# A nanobody against the pyocin immunity protein

The target was the pyocin immunity protein from Burkholderiales.

Target sequence: MDTDQLVSFLGHSSVHGALDAFLSAHGITRRPRLSDSYPYKVATPVPGLALAFEDSAQVQALHMARKSDGEFVLHELYFDCDPKKHSGAFFQGLLPLGMGAARSMAQIEAALGTPRVRRDTTNPRFPGLFASYLAKEGIVVQLKFTDAEGSALKFVRVGLLDSRHVAQGLA

Starting nanobody, numbered sequentially along the chain: QVQLQESGGGLVQAGGSLRLSCAVSGISVSELPFYWYRQAPGKQRELVAIILVNGSTIYADSAKGRFTISRDNTKNTVYLQMDNLKPEDTAVYYCNALFLFDYYWGQGTQVTVSS

The predicted pose of the binder on its target:
């Protein structure tokens, strides 16, 4: 699955023709519905890769830049990279936006440069380095590492810029 | 386990005030963003307010100027102060936190505003 092509679909609705065709071609037949439990996640056949859709009311409330009409907008890609996941149920493919096979903060910095935000979390239940980037027009990358040194990725979130990112100084 | 428990709902006259509480266990209220949502019968869930990790707040247009979200780190509790209540504020109010890629919801508290 081409993860840069997925990034190109951020802001498109679940009924956008090219996105719908792409998902179907990759064996992803489920689409979000208002009757589903929030959040509107769609699992993929790729371990550790999930898609998040947002309803139009929330898209409007958080000022997400949508590209097409429809109730549900693809607003975020989630990559669970934590190698401690059971039975290899973590993402081992190529990360988008030039990150590729990078899995350490040093490798991410070589690919993306200096992050907008770099901090250790104060949450003792969720330790480790946090970094964020404004990677390209309206796209935010948020990364969490397993330790303060940034030795290994825990997760990557690639999503539309919204009011929450702005309010926290991430953009 | 992150757990959220709402309280403070009830019946109130239009123009009145209520303070909702969301008791949080399993994580500090200062370490995640917290949300208030509401859902009236037959309507879609609606965002009301957000408090972010850095203390910044975001309000839906329907809540601006009347509602205030806050937190108390000592009591590990998130609040929604609702002033100048209107019948259209009648709904079940839910607190919510996003941890990792999963949302944690409370069970909700009913607010009923009589005209």
């Amino acid at each position: 699955m081409d993860t840069d092509q997925l990034v190109s679909f951020l802001g498109h609705s679940s009924v956008h023709g090219a996105l719908d065709a792409f998902l179907s071609a990759h064996g992803i037949t489920r689409r979000p519905r208002l009757s589903d439990s929030y959040p509107y996640k769609v699992a993929t056949p790729v371990p550790g890769l999930a898609l998040a859709f947002e309803d139009s009311a929330q898209v409007q409330a958080l000022h997400m830049a949508r590209k097409s009409d429809g109730e549900f907008v693809l607003h975020e890609l989630y990559f669970d990279c934590d190698p401690k996941k059971h039975s290899g149920a973590f993402f081992q493919g190529l990360l988008p936006l030039g990150m590729g096979a990078a899995r350490s903060m040093a490798q991410i910095e070589a690919a993306l440069g200096t992050p907008r935000v770099r901090r250790d979390t104060t949450n003792p239940r969720f330790p480790g380095l946090f970094a964020s980037y404004l990677a390209k027009e309206g796209i935010v990358v948020q990364l969490k590492f397993t330790d303060a040194e940034g030795s290994a990725l825990k997760f990557v979130r690639v999503g539309l810029l919204d009011s929450r990112h702005v309010a926290q100084g991430l953009a | 386990q992150v757990q959220l428990q709402e309280s403070g709902g009830g019946l109130v006259q239009a123009g009145g005030s209520l303070r909702l509480s969301c008791a949080v266990s399993g994580i500090s209220v200062s370490e995640l963003p917290f949300y208030w949502y509401r859902q009236a019968p037959g309507k879609q869930r609606e965002l009301v307010a957000i408090i972010l990790v850095n203390g910044s707040t975001i309000y839906a247009d329907s809540a601006k100027g009347r509602f205030t979200i806050s937190r108390d780190n000592t009591k590990n509790t998130v609040y929604l102060q609702m002033d100048n209540l209107k019948p259209e504020d009648t709904a079940v109010y839910y607190c919510n936190a996003l941890f990792l890629f999963d949302y944690y919801w409370g069970q909700g508290t009913q607010v009923t505003v009589s005209s």

All structures here were modeled, so every effect on binding is a prediction and not a measurement.

## CDR3 and the target's strands

The first mutant of the nanobody was E31I+F101V. In the starting design, which served as the reference, Glu31 in CDR1 lay against target Asn123, and Phe101 in CDR3 rested on target Lys41, Ala52 and Tyr78. The mutant scored far below the reference and could not be placed reliably on the target. Valine may have been too short to cover the surface under the ring, but the two mutations could not be judged separately.

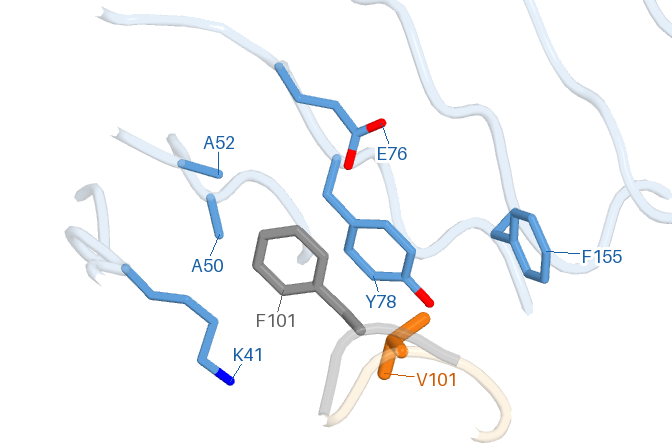
F101V laid onto the reference pose, with the old side chain gray, the new one orange and target residues, including Lys41, Ala52 and Tyr78, blue. The close-ups each come from a single predicted structure, whose polar contacts are dashed; the description keeps to bonds found in a majority of the models.

F101G alone removed the same ring from target Lys41, Ala52 and Tyr78. This mutant was predicted to bind much more weakly, and no dependable binding mode emerged. Glycine has no side chain and makes a loop more flexible, so the result suggested that binder position 101 needed bulk to seat CDR3 against the target's strands.

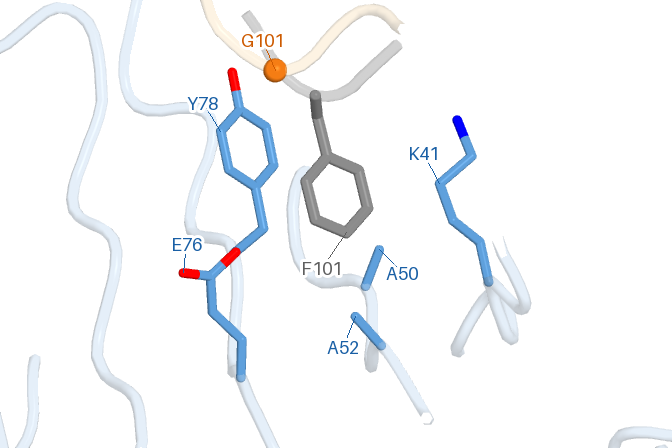
F101G laid onto the reference pose, beside target Lys41, Ala52 and Tyr78.

## Around target Arg164 and Tyr38

E31R+L52R put arginines in place of binder Glu31, next to target Asn123, and CDR2 residue Leu52, which leaned on Arg164, Ala167 and Gln168 of a target helix. The pair came out far behind in the prediction, with no trustworthy pose. A positive charge at position 52 could have been repelled by target Arg164, although the charge reversal at position 31 may also have mattered.

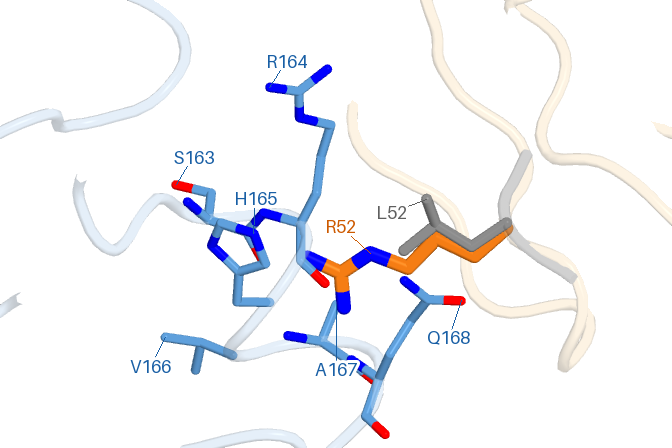
L52R superimposed on the reference pose, near target Arg164, Ala167 and Gln168.

G26R+Y35F+L98I+Y103F involved all of the following contacts. The backbone of binder Gly26 hydrogen-bonded to target Arg125, and binder Tyr35 both hydrogen-bonded to and lay against target Arg164. In CDR3, Leu98 grazed target Arg157, while Tyr103 covered target Tyr38 and Pro39 and hydrogen-bonded to the former. The mutant was far inferior by the score, and its position on the target was uncertain. Losing two hydroxyl groups or the flexibility of glycine could have contributed, but no single mutation could be blamed.

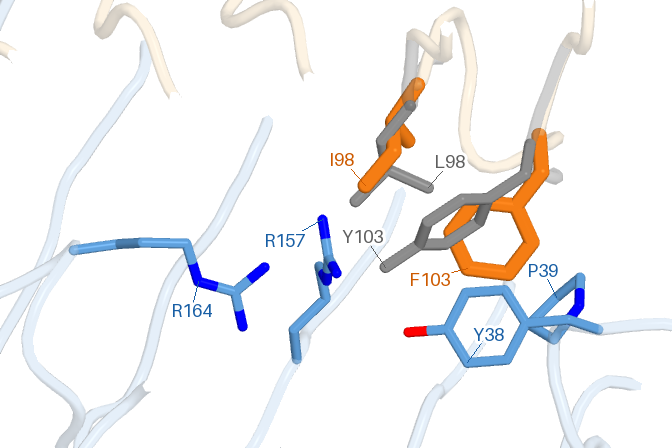
Y103F and L98I laid onto the reference pose, with target Tyr38, Pro39, Arg157 and Arg164.

Y103L exchanged the binder tyrosine on target Tyr38 and Pro39 for an aliphatic side chain. It scored about level with the reference and was not kept. Leucine still touched both residues, without the hydrogen bond to Tyr38. Covering this target loop therefore seemed to matter more than having a hydroxyl or an aromatic ring.

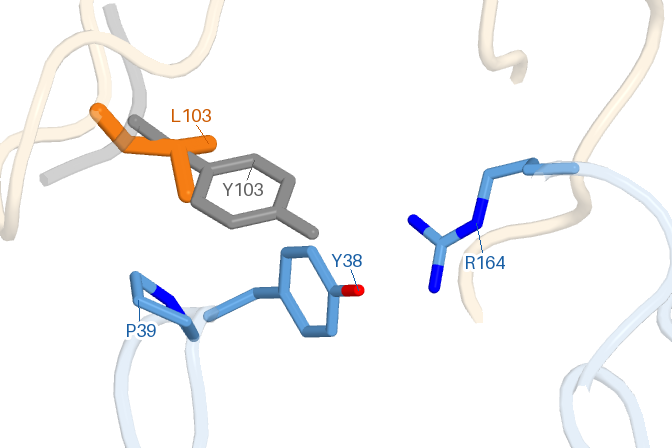
Y103L beside target Tyr38 and Pro39.

Y35W enlarged the binder residue that met target Arg164 through both packing and a hydrogen bond. The mutation was predicted to destabilize the complex greatly, and the model gave no reliable arrangement of the two proteins. Tryptophan is wider than tyrosine and lacks its hydroxyl, so it may have crowded the site while losing a polar partner for the arginine.

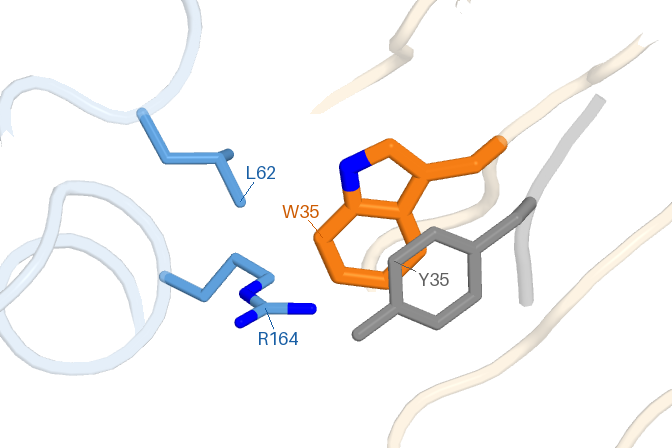
Y35W with target Leu62 and Arg164.

## The CDR3 and CDR2 contact patches

L98M changed the CDR3 residue that only brushed target Arg157. The mutant came out ahead in the prediction and became the reference. Met98 made just as little contact with Arg157, but packing shifted elsewhere: binder Phe101 took over from Leu100 in touching target Phe155, and binder Asn54 no longer rested on target Gln168. The flexible, unbranched methionine may have let CDR3 settle differently, since its own contacts did not explain the gain.

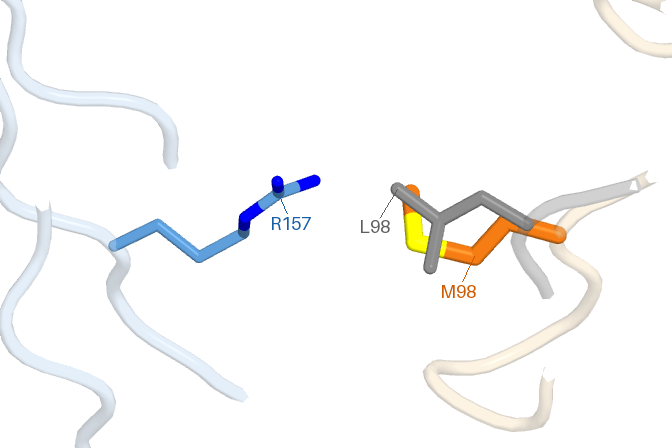
L98M next to target Arg157.

S56Q lengthened a CDR2 serine that, in the new reference, made only glancing contact with target Ala167. It scored below that reference. Glutamine lay against Ala167, while the contact between binder Phe101 and target Phe155 disappeared. Fitting the longer side chain may have shifted the nanobody enough to disturb CDR3.

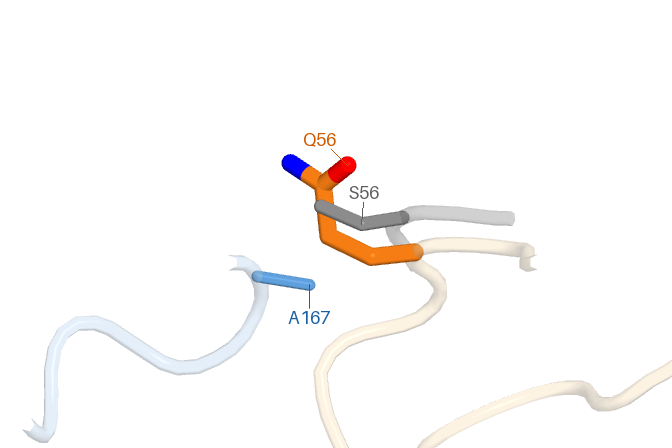
S56Q next to target Ala167.

F99L+L100E altered neighbors in CDR3. Phe99 had rested on target Phe126, and Leu100 had only skimmed target Phe126 and Lys154. The mutant was predicted to bind more tightly, and both mutations joined L98M in the reference. Leu99 kept the contact with Phe126, while Glu100 formed a salt bridge with target Lys154 and lay against target Phe155. The salt bridge from binder Arg45 to target Asp55 was lost. Trading an underused hydrophobic residue for a complementary charge was a plausible source of the gain, though neither mutation was tested alone.

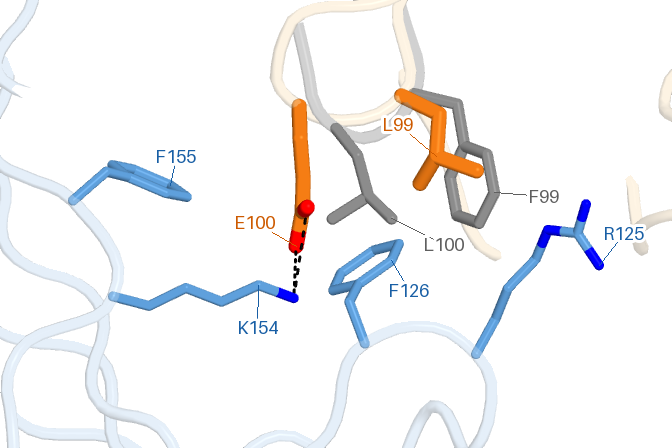
L100E and F99L with target Arg125, Phe126, Lys154 and Phe155.

I58F placed an aromatic ring where binder Ile58 sat against target Ser163 and Arg164. By the score, this mutant was far inferior. Phe58 kept both contacts and reached target Ala167, and binder Phe101 gained a contact with target Phe79. However, binder Leu32 left target Phe126, and binder Gln44 lost a hydrogen bond to target Asp55. The larger side chain may have tilted the nanobody, gaining local contact at the expense of the overall fit.

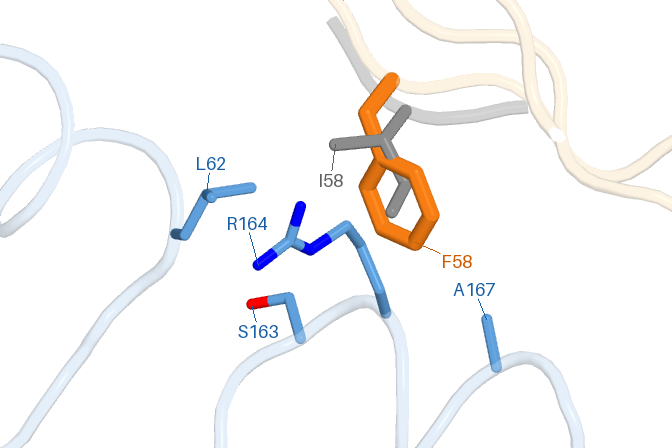
I58F among target Leu62, Ser163, Arg164 and Ala167.

Y103E introduced a negative charge in place of binder Tyr103, which in this reference rested on target Pro39. The mutant came out behind in the prediction. Glutamate still touched Pro39, so the contacts alone did not account for the loss. One possibility was that a carboxylate gave up water beside the nonpolar proline without gaining a charged partner.

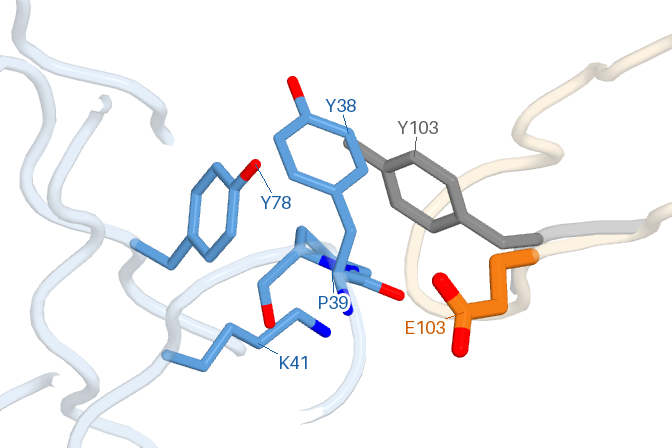
Y103E with target Tyr38, Pro39, Lys41 and Tyr78.

I50E+L52Y+I58H+L99M replaced the binder's Ile50, Leu52 and Ile58, which all pressed on target Arg164, with Leu52 also reaching target Gln168 and Ile58 target Ser163. The fourth residue, binder Leu99, lay on target Phe126. The mutant scored far below the reference and had no well-defined pose. Although glutamate can pair with arginine, the aliphatic cluster may have suited this helix better than charged or aromatic groups did. The individual effects remained unresolved.

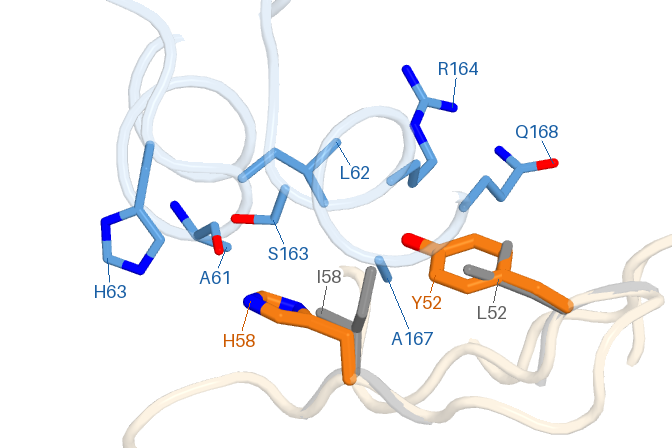
L52Y and I58H laid onto the reference pose, near target Ser163, Arg164, Ala167 and Gln168.

## Target Tyr78, Pro39 and Ala167

In S56D+L99F+F101R+Y103H, the binder residues replaced were Ser56 at the edge of target Ala167, Leu99 on target Phe126, Phe101 on target Tyr78 and Asp80, and Tyr103 on target Pro39. The combination was predicted to bind far more weakly. Asp56 and Phe99 made the same contacts as their predecessors, and His103 touched target Tyr38 as well as Pro39. Arg101 lay against target Tyr78 and Lys41, bringing two positive charges close together. That repulsion was the most visible likely cause, although it was not isolated.

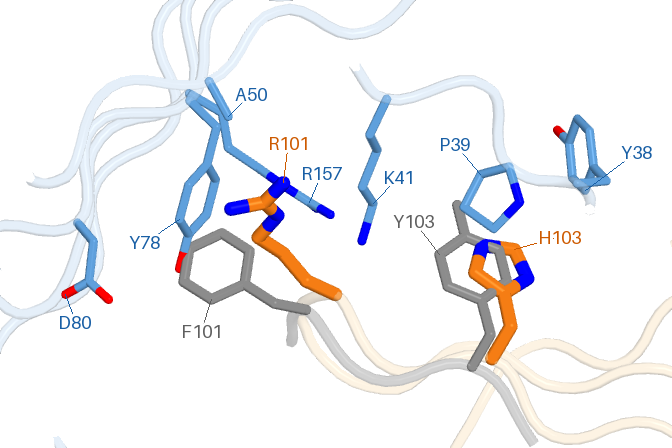
F101R and Y103H with target Tyr38, Pro39, Lys41, Tyr78 and Asp80.

F101L substituted leucine for the binder ring lying on target Tyr78 and Asp80. Predicted binding was essentially unchanged, and the reference stayed. Leu101 kept both contacts and added target Phe155 and Arg157. Binder Met98 settled against target Tyr78 and Arg157, and binder Arg45 regained its salt bridge to target Asp55, while binder Leu32 lost touch with target Phe126. Set beside the glycine mutant, this suggested that position 101 needed a sizable hydrophobic group, though not necessarily an aromatic one.

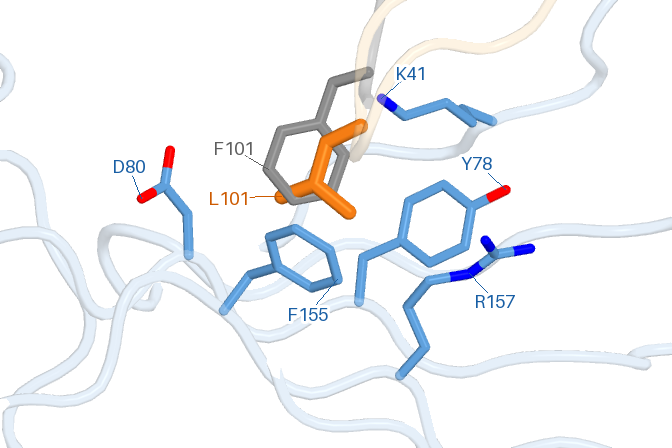
F101L among target Lys41, Tyr78, Asp80, Phe155 and Arg157.

S56N put a short amide in place of the binder serine that scarcely reached target Ala167. It scored about the same as the reference and was not adopted. Asn56 hydrogen-bonded to the backbone of Ala167, and binder Leu52 also came to rest on that alanine. Asparagine seemed to fit more easily than the longer glutamine, but its hydrogen bond may have done little more than replace one to water.

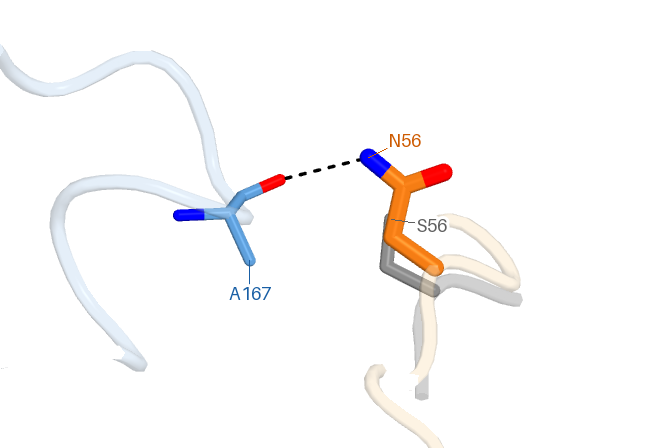
S56N beside target Ala167.

S56N+M98E+F101L+Y103H combined mutations in CDR2 and CDR3. Binder Ser56 and Met98 had lightly touched target Ala167 and Arg157, respectively, Phe101 had covered target Tyr78 and Asp80, and Tyr103 had rested on target Pro39. This mutant was superior by the score and became the reference.

Glu98 formed a salt bridge with target Arg157, and Asn56 hydrogen-bonded to the backbone of target Ala167. Leu101 lay on target Tyr78, Asp80, Phe155 and Arg157, with its backbone hydrogen-bonded to target Lys41, while His103 covered target Tyr38 and Pro39. Elsewhere, binder Arg45 paired with target Asp55, binder Leu52 met target Ala167, and binder Trp105 hydrogen-bonded to the backbone of target Tyr38. Because S56N and F101L had each been neutral alone, the new charge pair at position 98 was an attractive explanation, but His103 or cooperation among the mutations could also have been responsible.

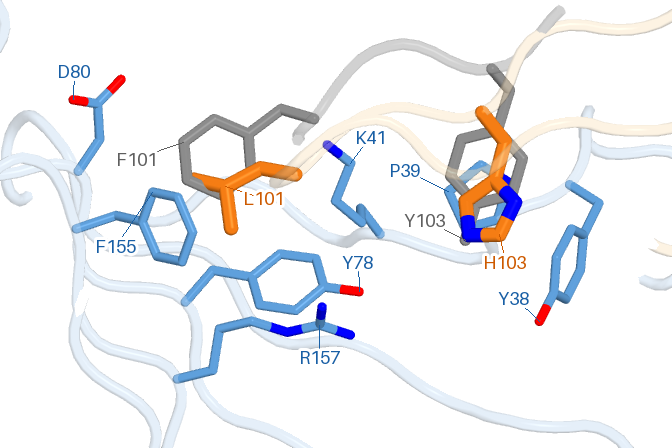
F101L and Y103H with target Tyr38, Pro39, Lys41, Tyr78, Asp80, Phe155 and Arg157.

## The interface as a whole

The best design carried S56N+L98E+F99L+L100E+F101L+Y103H relative to the start. It scored far above the starting nanobody, and its interface was predicted with confidence.

Final sequence: QVQLQESGGGLVQAGGSLRLSCAVSGISVSELPFYWYRQAPGKQRELVAIILVNGNTIYADSAKGRFTISRDNTKNTVYLQMDNLKPEDTAVYYCNAELELDHYWGQGTQVTVSS

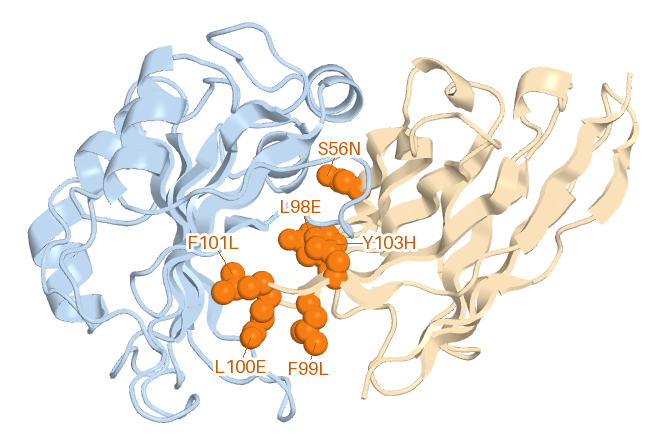
The whole final complex, with the target pale blue, the binder pale orange and the side chains that differ from the start as orange spheres.

The predictions favored a CDR3 that met the target's basic strand residues with acidic side chains: binder Glu98 with target Arg157, Glu100 with target Lys144 and Lys154, and Asp102 with target Lys41. Between these charges they favored hydrophobic residues, with leucine at position 99 on target Phe126 and leucine or phenylalanine at position 101 over target Tyr78. Binder position 103 accommodated tyrosine, leucine or, in combination, histidine against the target's Tyr38 and Pro39.

Around target Arg164, the favored designs retained binder Tyr35 and the aliphatic Ile50, Leu52 and Ile58, with a small, neutral serine or asparagine at position 56 near target Ala167. The binder's framework residues Tyr37, Gln44, Arg45 and Trp105 also made contacts, but were never varied.

The predictions argued against removing the side chain at binder position 101, placing tryptophan at 35 or phenylalanine at 58, lengthening 56 to glutamine, and putting glutamate at 103. On the weaker evidence of combined mutations, they also disfavored arginine at binder positions 52 and 101, where it would face the target's own positive charges.